Editing a minibinder against a PTS EIIA type-4 domain protein

The target, a PTS EIIA type-4 domain-containing protein from Erysipelotrichales: MRRLVIASHERMAEGVKNTLDFITNSSFSVYAVNAYTTQIPLENQLQSVFEEFETEDEIVILTDMLTGSVNQACIPYRNDHVFLMTGFNIPAALEILLYPQDKKLSEKELLRIVETARAQLQLVVSTEELEDE

The starting binder, 69 residues long: MRRHRSRRDQRRFQALYRWFLFRMRRARRSGDSEDVEHVRSQIRSALKALPDHYDPSERRALLRLLHEQ

Structure prediction before any mutation:
């Protein structure tokens, strides 16, 4: 099963999970880790989430910031079926969830998702990109 | 059996549909068949993963994106 784990300083992760659940009608496995909102250490929060997963699960971790303790805490979880992406946007998260469930995620495909998601982070100065052809 | 659609259900569908529409138009403009297939594969995934969330017209709209050039 594919699992998305969103980890952030404060409650950003919860908001992103709620947005994704709304758009997808809660049809996918999405977990939120709200670091520094309780007395529970971040490492213990992550351990508790990962204890729910099966060995064959594909895991993508989305962290809020490249430079920070949340991302640093997630790095040791990386392996051949656990991937880490940072500085994400909603398009990146959606593309991961909607990547065909019968295909295996790979670094190649996730790098492609990064590129298409980065293209959707834009300053809106005109509607030229939304023009009909 | 079809469920009655709420305004919330309509907003959910429109967010997803408009996102796919934008991406499909962009992929077609690129001229790269791999970009088009990337979007198609995700539309198929949405149809498979969300089978009970669309009324017949919403489902037809997604299918049109999937099959039209």
């Amino acid at each position: 099963m594919r699992r998305l784990v969103i980890a952030s300083h404060e409650r950003m992760a919860e908001g992103v999970k709620n947005t994704l659940d709304f758009i997808t009608n809660s049809s996918f496995s999405v977990y939120a880790v709200n670091a520094y909102t309780t007395q529970i250490p971040l490492e213990n929060q992550l351990q508790s989430v990962f204890e729910e997963f099966e060995t064959e699960d594909e895991i993508v971790i989305l962290t809020d910031m490249l430079t920070g303790s949340v991302n640093q805490a997630c790095i040791p979880y990386r392996n051949d079926h656990v991937f880490l992406m940072t500085g994400f946007n909603i398009p990146a998260a959606l593309e991961i969830l909607l990547y065909p469930q019968d295909k295996k995620l790979s670094e190649k495909e996730l790098l492609r998702i990064v590129e298409t998601a980065r293209a959707q982070l834009q300053l809106v100065v005109s509607t030229e990109e939304l023009e009909d052809e | 059996m079809r469920r009655h659609r709420s305004r919330r259900d309509q907003r959910r569908f429109q967010a997803l549909y408009r996102w796919f529409l934008f991406r499909m138009r962009r992929a077609r403009r690129s001229g790269d068949s791999e970009d088009v297939e990337h979007v198609r594969s995700q539309i198929r995934s949405a149809l498979k993963a969300l089978p009970d969330h669309y009324d017949p017209s919403e489902r037809r709209a997604l299918l049109r994106l999937l099959h039209e050039q």

The binder's first two helices lie across a site with hydrophobic patches at target Phe22, Ile23 and Phe28 and at Pro91, Leu94 and Leu98, beside the charged target residues Glu95 and Arg112. Nothing here is measured in a lab: the structures are predicted, and each effect is judged from the computed interface. Every candidate is made from, and compared with, the best design so far, called the reference.

1. Binder Phe22, in helix 1, grazes target Gln120, while Ser45, in helix 2, rests on target Leu98 and hydrogen-bonds to its backbone. Are p.Phe22Tyr and p.Ser45Thr a help, a hindrance or neither? Result: A predicted help, and this becomes the reference. Tyr22 lies against target Gln120 and Leu130 and hydrogen-bonds to Gln122, while Thr45 keeps the serine's contacts. Both edits add a small group while preserving the old chemistry, and either may be responsible.

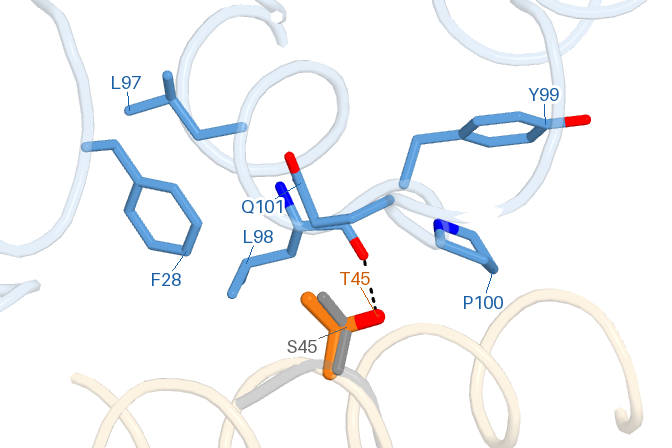
The p.Ser45Thr edit near target Phe28 and Leu98, with the old side chain gray, the new one orange and target residues blue. The close-ups each come from a single predicted structure, whose polar contacts are dashed; the discussion ignores those that don't recur across predictions.

2. In helix 1, Arg11 brushes target Phe22 and Arg18 has no steady partner. Is the candidate with p.Arg11Leu and p.Arg18Lys a gain or a loss for binding? Result: Seemingly neither; the prediction is a wash and the reference stays. Leu11 only skims target Phe22, as Lys18 does target Asp132, so both positions appear peripheral.

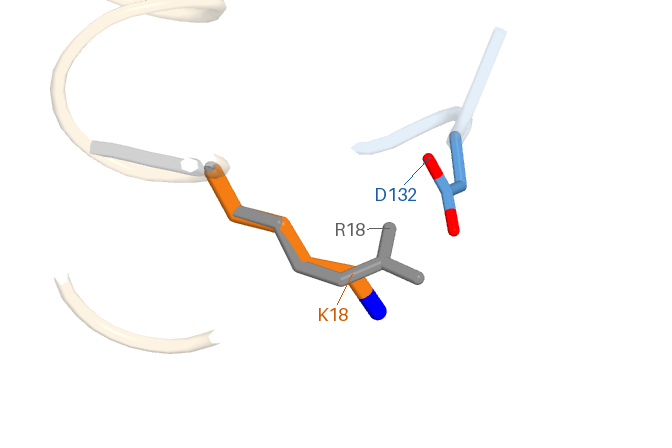
The p.Arg18Lys edit with target Asp132.

3. Binder Arg26, in helix 1, forms a salt bridge with target Glu129. His38, in helix 2, hydrogen-bonds to target Glu95 and leans on Arg112. Gain, loss or no change from p.Arg26Asn with p.His38Glu? Result: A large predicted loss. The binder cannot be placed reliably, so its new contacts are unknown. A carboxylate beside target Glu95 may be repelled, although the two edits cannot be separated.

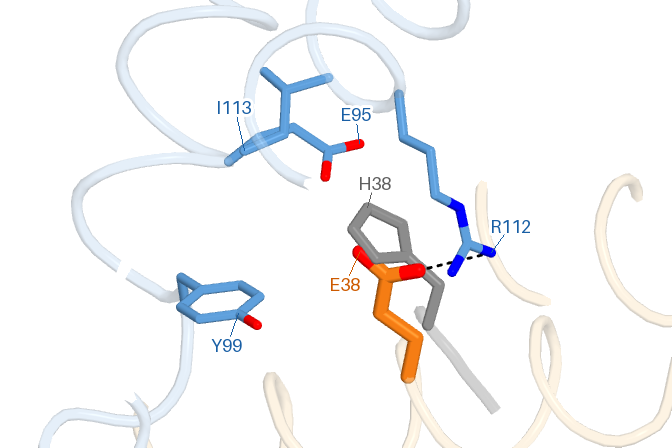
The p.His38Glu edit with target Glu95, Tyr99 and Arg112.

4. Binder Arg12, in helix 1, hydrogen-bonds to the backbone of target Phe22 and lies along Phe22, Ile23 and Asn25. His53, in helix 2, hydrogen-bonds to target Asn25. What's the verdict on p.Arg12Tyr with p.His53Asn? Result: Unfavourable, with much weaker predicted binding. No dependable arrangement of the complex emerges. Replacing two hydrogen-bonding residues at once may loosen this end of the interface.

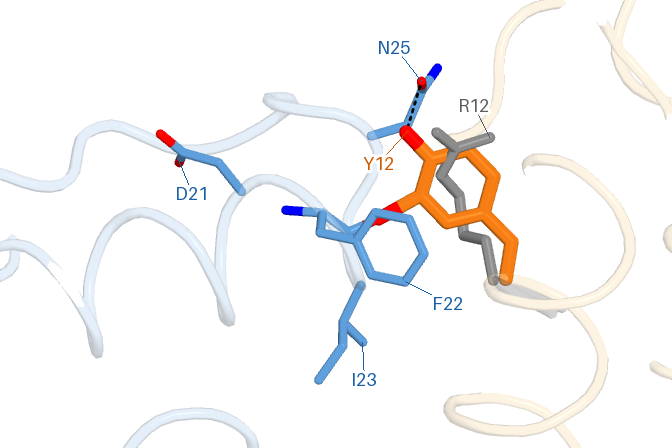
The p.Arg12Tyr edit with target Phe22, Ile23 and Asn25.

5. Binder Trp19, in helix 1, covers target Pro91, Leu94, Glu95 and Leu98 and hydrogen-bonds to Gln120. Gln42, in helix 2, meets target Glu95 and Leu98, bonding to the former's backbone. True or false: p.Trp19Phe with p.Gln42Leu would cost some binding? Result: False; predicted binding improves, and both edits enter the reference. Phe19 sits on target Pro91, Leu94 and Glu95, and Leu42 on target Glu95 and Leu98. Binder Arg23 and His38 newly reach target Thr116 and Tyr99, respectively. Compact nonpolar side chains may seat the helices well enough to outweigh two lost hydrogen bonds.

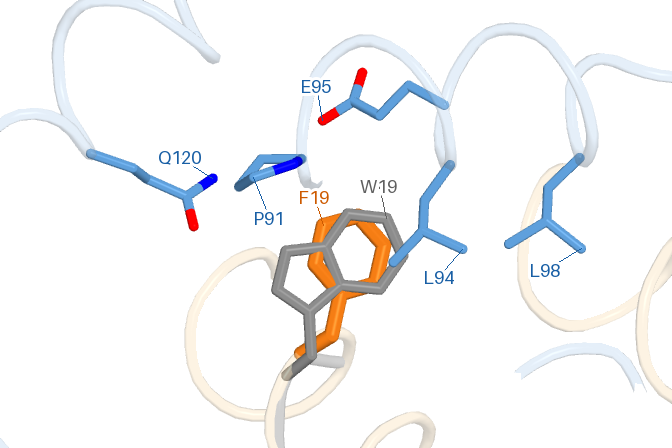
The p.Trp19Phe edit with target Pro91, Leu94, Glu95 and Leu98.

6. Binder Ser41, in helix 2, rests on target Pro100, and Ala61, in helix 3, makes no lasting contact. Weaker or stronger: the binder with p.Ser41Gly and p.Ala61Glu? Result: Stronger in the prediction, making a new reference. Gly41 grazes target Leu98 and Pro100, and Glu61 has no steady partner. Binder Glu34 gains a salt bridge to target Lys108, while Tyr22 loses its bond to target Gln122. These shifts do not clearly explain the gain.

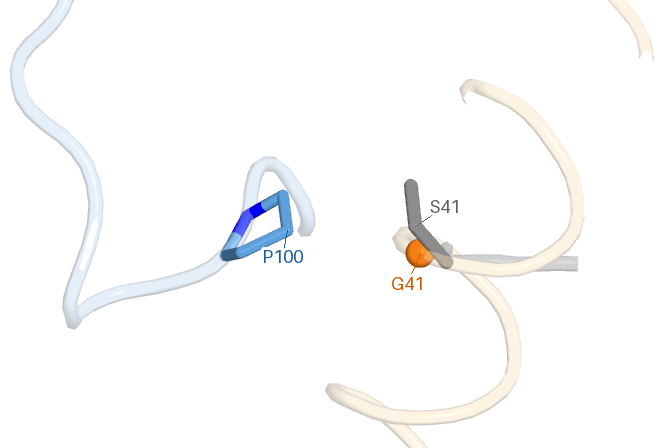
The p.Ser41Gly edit with target Pro100.

7. Binder Arg26 now only brushes target Thr116 and Ala119, and Pro51, in helix 2, has no regular contact. Do p.Arg26Thr and p.Pro51Arg help, hinder or do neither? Result: They help predicted binding and are carried forward. Neither new residue engages the target steadily, and the bridge to target Lys108 disappears, so the contacts offer no explanation. Replacing a proline might stabilize helix 2.

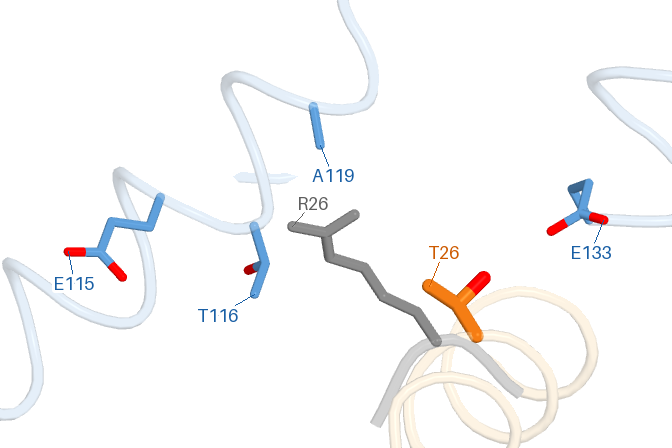
The p.Arg26Thr edit with target Thr116 and Ala119.

8. In helix 1, Arg23 forms a salt bridge with target Glu95 and touches Thr116, while Arg29 has no steady partner. Would you call p.Arg23Gln with p.Arg29Ala a gain or a loss? Result: Seemingly a loss, as computed. Gln23 hydrogen-bonds to target Glu95 and Gln120, but binder Phe19 loses contact with target Glu95, and binder Asp32 its bridge to target Arg112. Neutral hydrogen bonds probably substitute poorly for the charge pair.

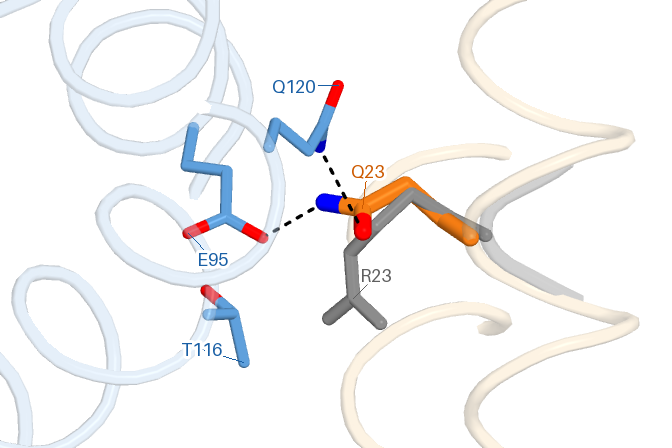
The p.Arg23Gln edit with target Glu95, Thr116 and Gln120.

9. Binder Leu42 sits on target Glu95 and Leu98. Thr45 touches target Phe28 and Leu98 and bonds to the latter's backbone. Gain, loss or no change from p.Leu42Trp with p.Thr45Tyr? Result: A large computed loss. Trp42 keeps the same partners, but Tyr45 retains only target Phe28. Binder Asp32 and Glu34 lose their bridges to target Arg112, and His38 its bond to target Glu95. Two bulky rings may push helix 2 out of position.

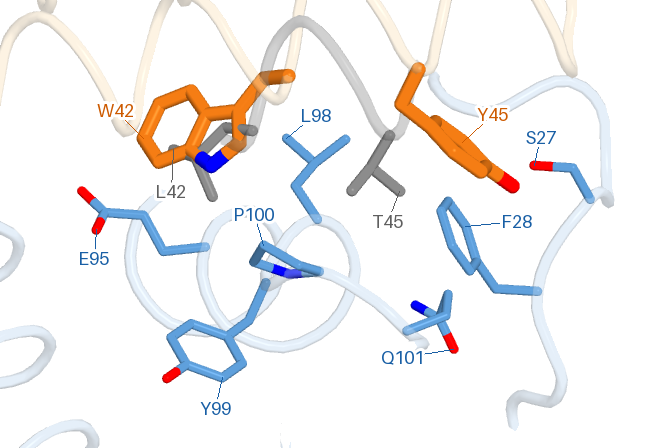
The p.Thr45Tyr and p.Leu42Trp edits with target Phe28, Glu95 and Leu98.

10. In helix 2, Gly41 skims target Leu98 and Pro100, and Ala49 rests on target Phe28. What's the verdict on p.Gly41Leu with p.Ala49Lys? Result: Neutral. Predicted binding is about the same, and the reference stays. Leu41 reaches target Pro100 and Lys103, and Lys49 still meets target Phe28. There seems to be room for longer side chains here, but little to gain from them.

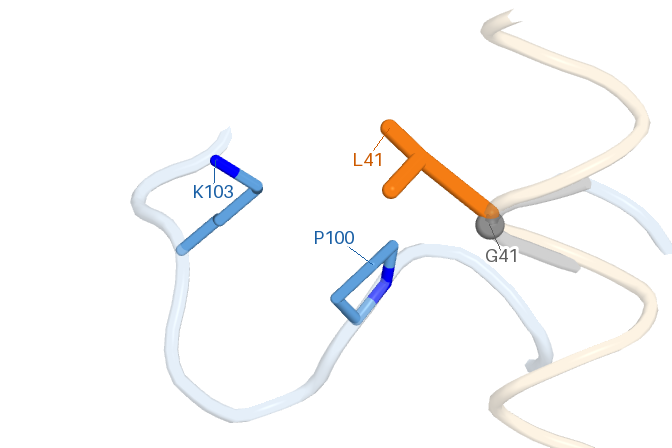
The p.Gly41Leu edit with target Pro100 and Lys103.

11. Binder Leu16, in helix 1, lies against target Ile23, and Leu42 against target Glu95 and Leu98. True or false: p.Leu16Glu with p.Leu42Phe would cost some binding? Result: True, and the predicted loss is large. Glu16 hardly reaches target Ile23 and Thr24, Phe42 adds target Tyr99, and binder His38 trades its bond with target Glu95 for bonds with Glu109 and Arg112. Putting a charge into a hydrophobic contact is a likely cause, though this pair alone cannot show it.

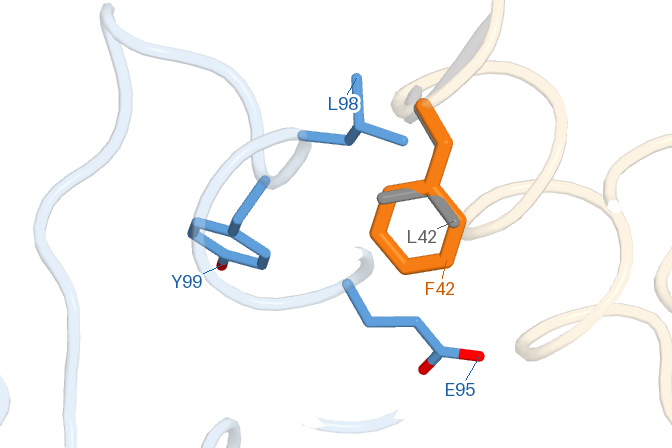
The p.Leu42Phe edit with target Glu95, Leu98 and Tyr99.

12. Binder Leu42 contacts target Glu95 and Leu98, and His53 hydrogen-bonds to target Asn25. Weaker or stronger: the binder with p.Leu42Ser and p.His53Phe? Result: Weaker, as modelled. Ser42 keeps only target Leu98, and Phe53 touches target Asn25 without bonding to it. Reduced nonpolar packing, the missing hydrogen bond or both could account for this.

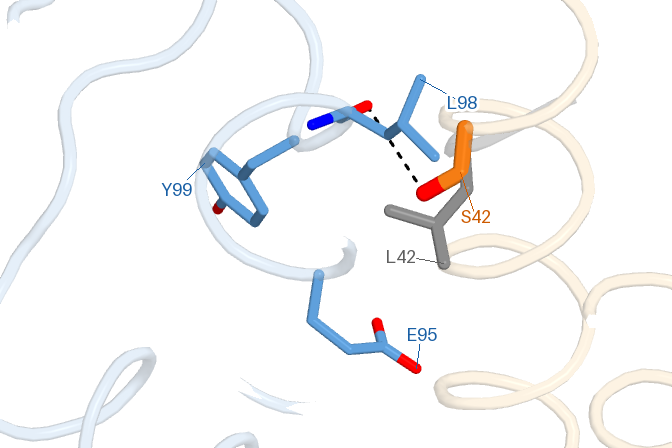
The p.Leu42Ser edit with target Glu95, Leu98 and Tyr99.

13. Binder Arg8, in helix 1, leans on target Phe22, and Leu42 on target Glu95 and Leu98. Is p.Arg8Glu with p.Leu42Phe a help, a hindrance or neither? Result: Neither, really, in the prediction, so it is not adopted. Glu8 still meets target Phe22 despite the reversed charge, and Phe42 adds target Tyr99. Phenylalanine appears tolerable, which points to p.Leu16Glu as the main problem in candidate 11.

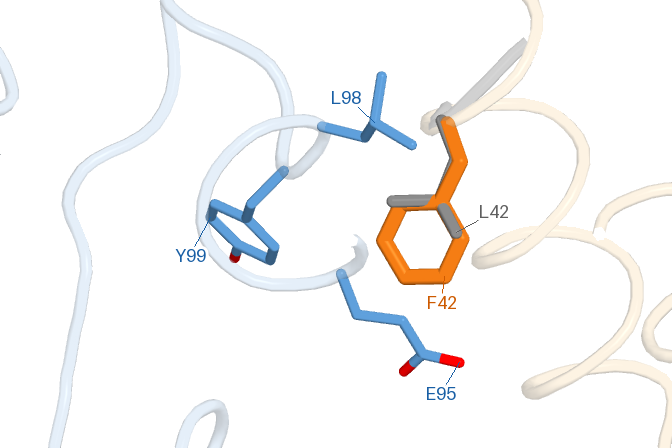
The p.Leu42Phe edit beside target Glu95, Leu98 and Tyr99.

14. Binder Tyr22 rests on target Gln120, and Glu34, in helix 2, forms a salt bridge with target Arg112. In your view, is p.Tyr22Ala with p.Glu34Arg a gain or a loss? Result: Seemingly a loss of predicted binding. Neither new residue holds a target contact, and binder Asp32 and Asp35 also lose their bridges to target Arg112. A positive charge may disrupt this acidic cluster, though removing the ring could contribute.

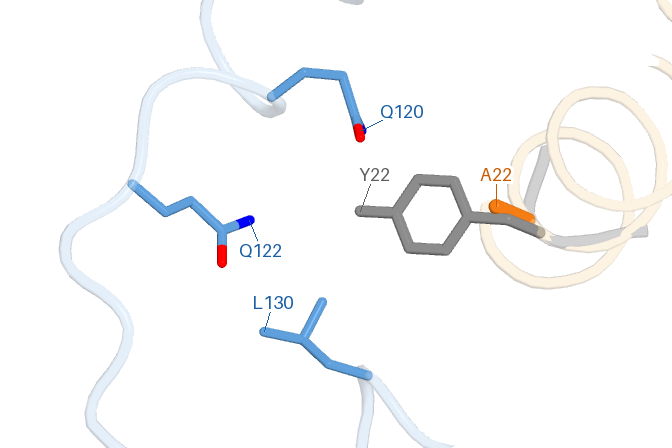
The p.Tyr22Ala edit with target Gln120, Gln122 and Leu130.

15. Binder Arg11 grazes target Phe22, and Leu42 meets target Glu95 and Leu98. Gain, loss or no change from p.Arg11Lys with p.Leu42Phe? Result: Essentially no predicted change, and the reference stays. Lys11 is as marginal as the arginine. Phe42 reaches target Tyr99 while binder His38 loses it and moves its hydrogen bond from target Glu95 to Arg112, suggesting an even exchange of contacts.

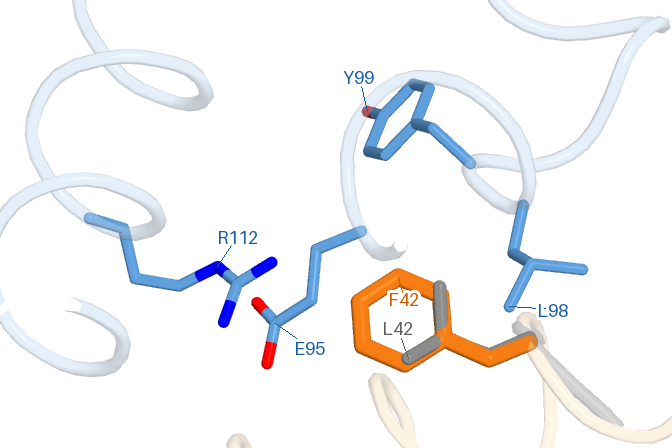
The p.Leu42Phe edit with target Glu95, Leu98, Tyr99 and Arg112.

16. In helix 2, Asp35 pairs with target Arg112, while Thr45 touches target Phe28 and bonds to the Leu98 backbone. What's the verdict on p.Asp35Gln with p.Thr45Leu? Result: Unfavourable, with weaker binding expected. Gln35 only brushes target Arg112 and Thr116, and binder Asp32 loses its bridge too. Leu45 meets target Leu98 and Gln101 but has no hydroxyl for the backbone bond. Either polar loss may matter.

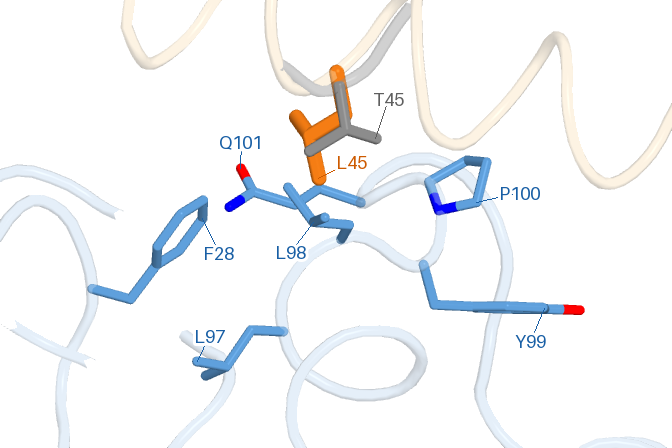
The p.Thr45Leu edit with target Phe28, Leu98 and Gln101.

17. Binder Arg12 bonds to the backbone of target Phe22, while His38 bonds to target Glu95 and nestles against Tyr99, Arg112 and Ile113. True or false: p.Arg12Tyr with p.His38Tyr would cost some binding? Result: True; predicted binding falls sharply. Tyr12 touches target Phe22 and Ile23 without the backbone bond. Tyr38 still bonds to target Glu95 but leaves Arg112 and Ile113. Both candidates containing Tyr12 fare badly, which casts suspicion on it, although neither isolates it.

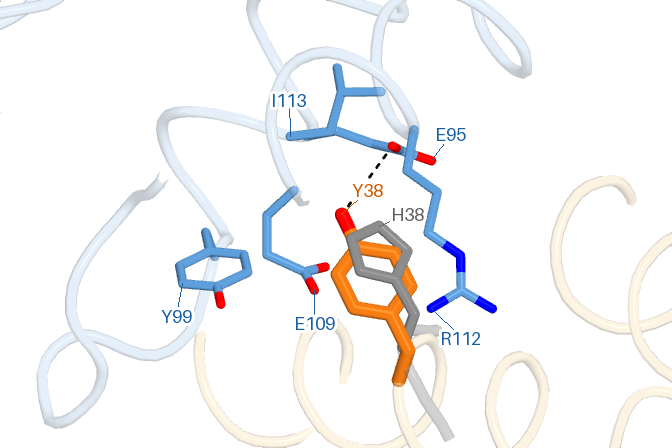
The p.His38Tyr edit with target Glu95, Tyr99, Arg112 and Ile113.

18. Binder Arg12 spans target Phe22, Ile23 and Asn25, and Glu34 pairs with target Arg112. Weaker or stronger: the binder with p.Arg12Gln and p.Glu34Leu? Result: Neither, as computed, so the reference stands. Gln12 preserves the bond to the target Phe22 backbone, suggesting that a flexible donor matters more than charge. Leu34 only grazes target Arg112, but the remaining bridge from binder Asp35 may suffice.

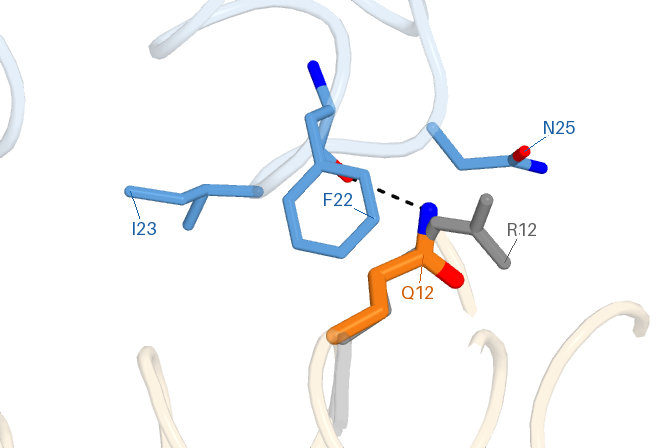
The p.Arg12Gln edit with target Phe22, Ile23 and Asn25.

19. Binder Phe19 covers target Pro91, Leu94 and Glu95, and Arg29 has no lasting contact. Are p.Phe19Tyr and p.Arg29Phe a help, a hindrance or neither? Result: Neither, by prediction, and they are not kept. Tyr19 gains hydrogen bonds to target Glu95 and Gln120 but loses Leu94, changes that may cancel. Phe29 finds no steady partner.

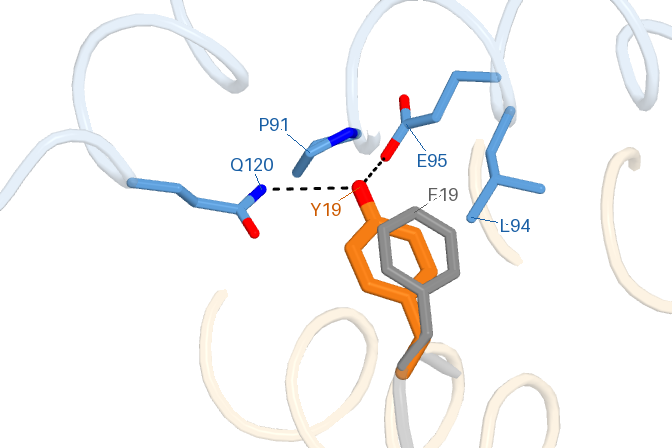
The p.Phe19Tyr edit with target Pro91, Leu94, Glu95 and Gln120.

The best design overall is candidate 7, predicted to be far better than the start. It carries p.Trp19Phe, p.Phe22Tyr, p.Arg26Thr, p.Ser41Gly, p.Gln42Leu, p.Ser45Thr, p.Pro51Arg and p.Ala61Glu, and its interface is modelled with confidence.

Its sequence: MRRHRSRRDQRRFQALYRFFLYRMRTARRSGDSEDVEHVRGLIRTALKALRDHYDPSERRELLRLLHEQ

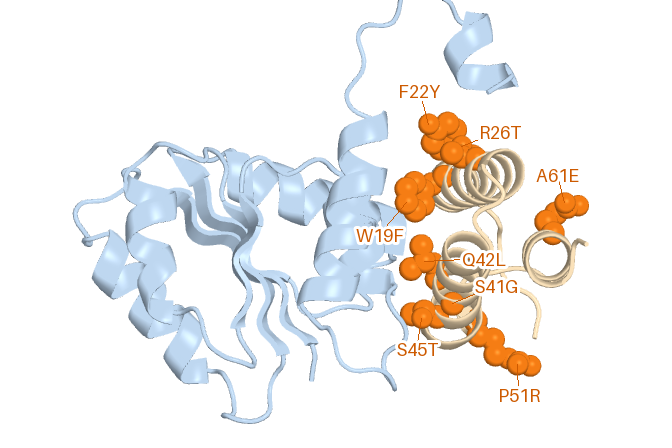
The whole final complex, with the target pale blue, the binder pale orange and the side chains that differ from the start as orange spheres.

Because the edits come in pairs, what this target wants at any one position is an inference. The predictions favor a hydrophobic centre of moderate bulk: binder Leu16 on target Ile23, Phe19 or tyrosine by target Pro91, and Leu42 or phenylalanine on target Leu98. Around it they favor matched polar groups. Binder Arg23 and His38 engage target Glu95, and acidic residues, probably Asp35 above all, face target Arg112. A flexible donor at binder position 12 and a small hydroxyl side chain at 45 bond to the target backbone, while binder Tyr22 and His53 meet target Gln120 and Asn25.

The predictions disfavor candidates with glutamate at binder position 16 or 38, tyrosine at 12 or 38, glutamine at 23 or 35, arginine at 34, serine or tryptophan at 42, or a large side chain at 45. Positions 8, 11, 18, 29, 41 and 49 appear to leave more freedom.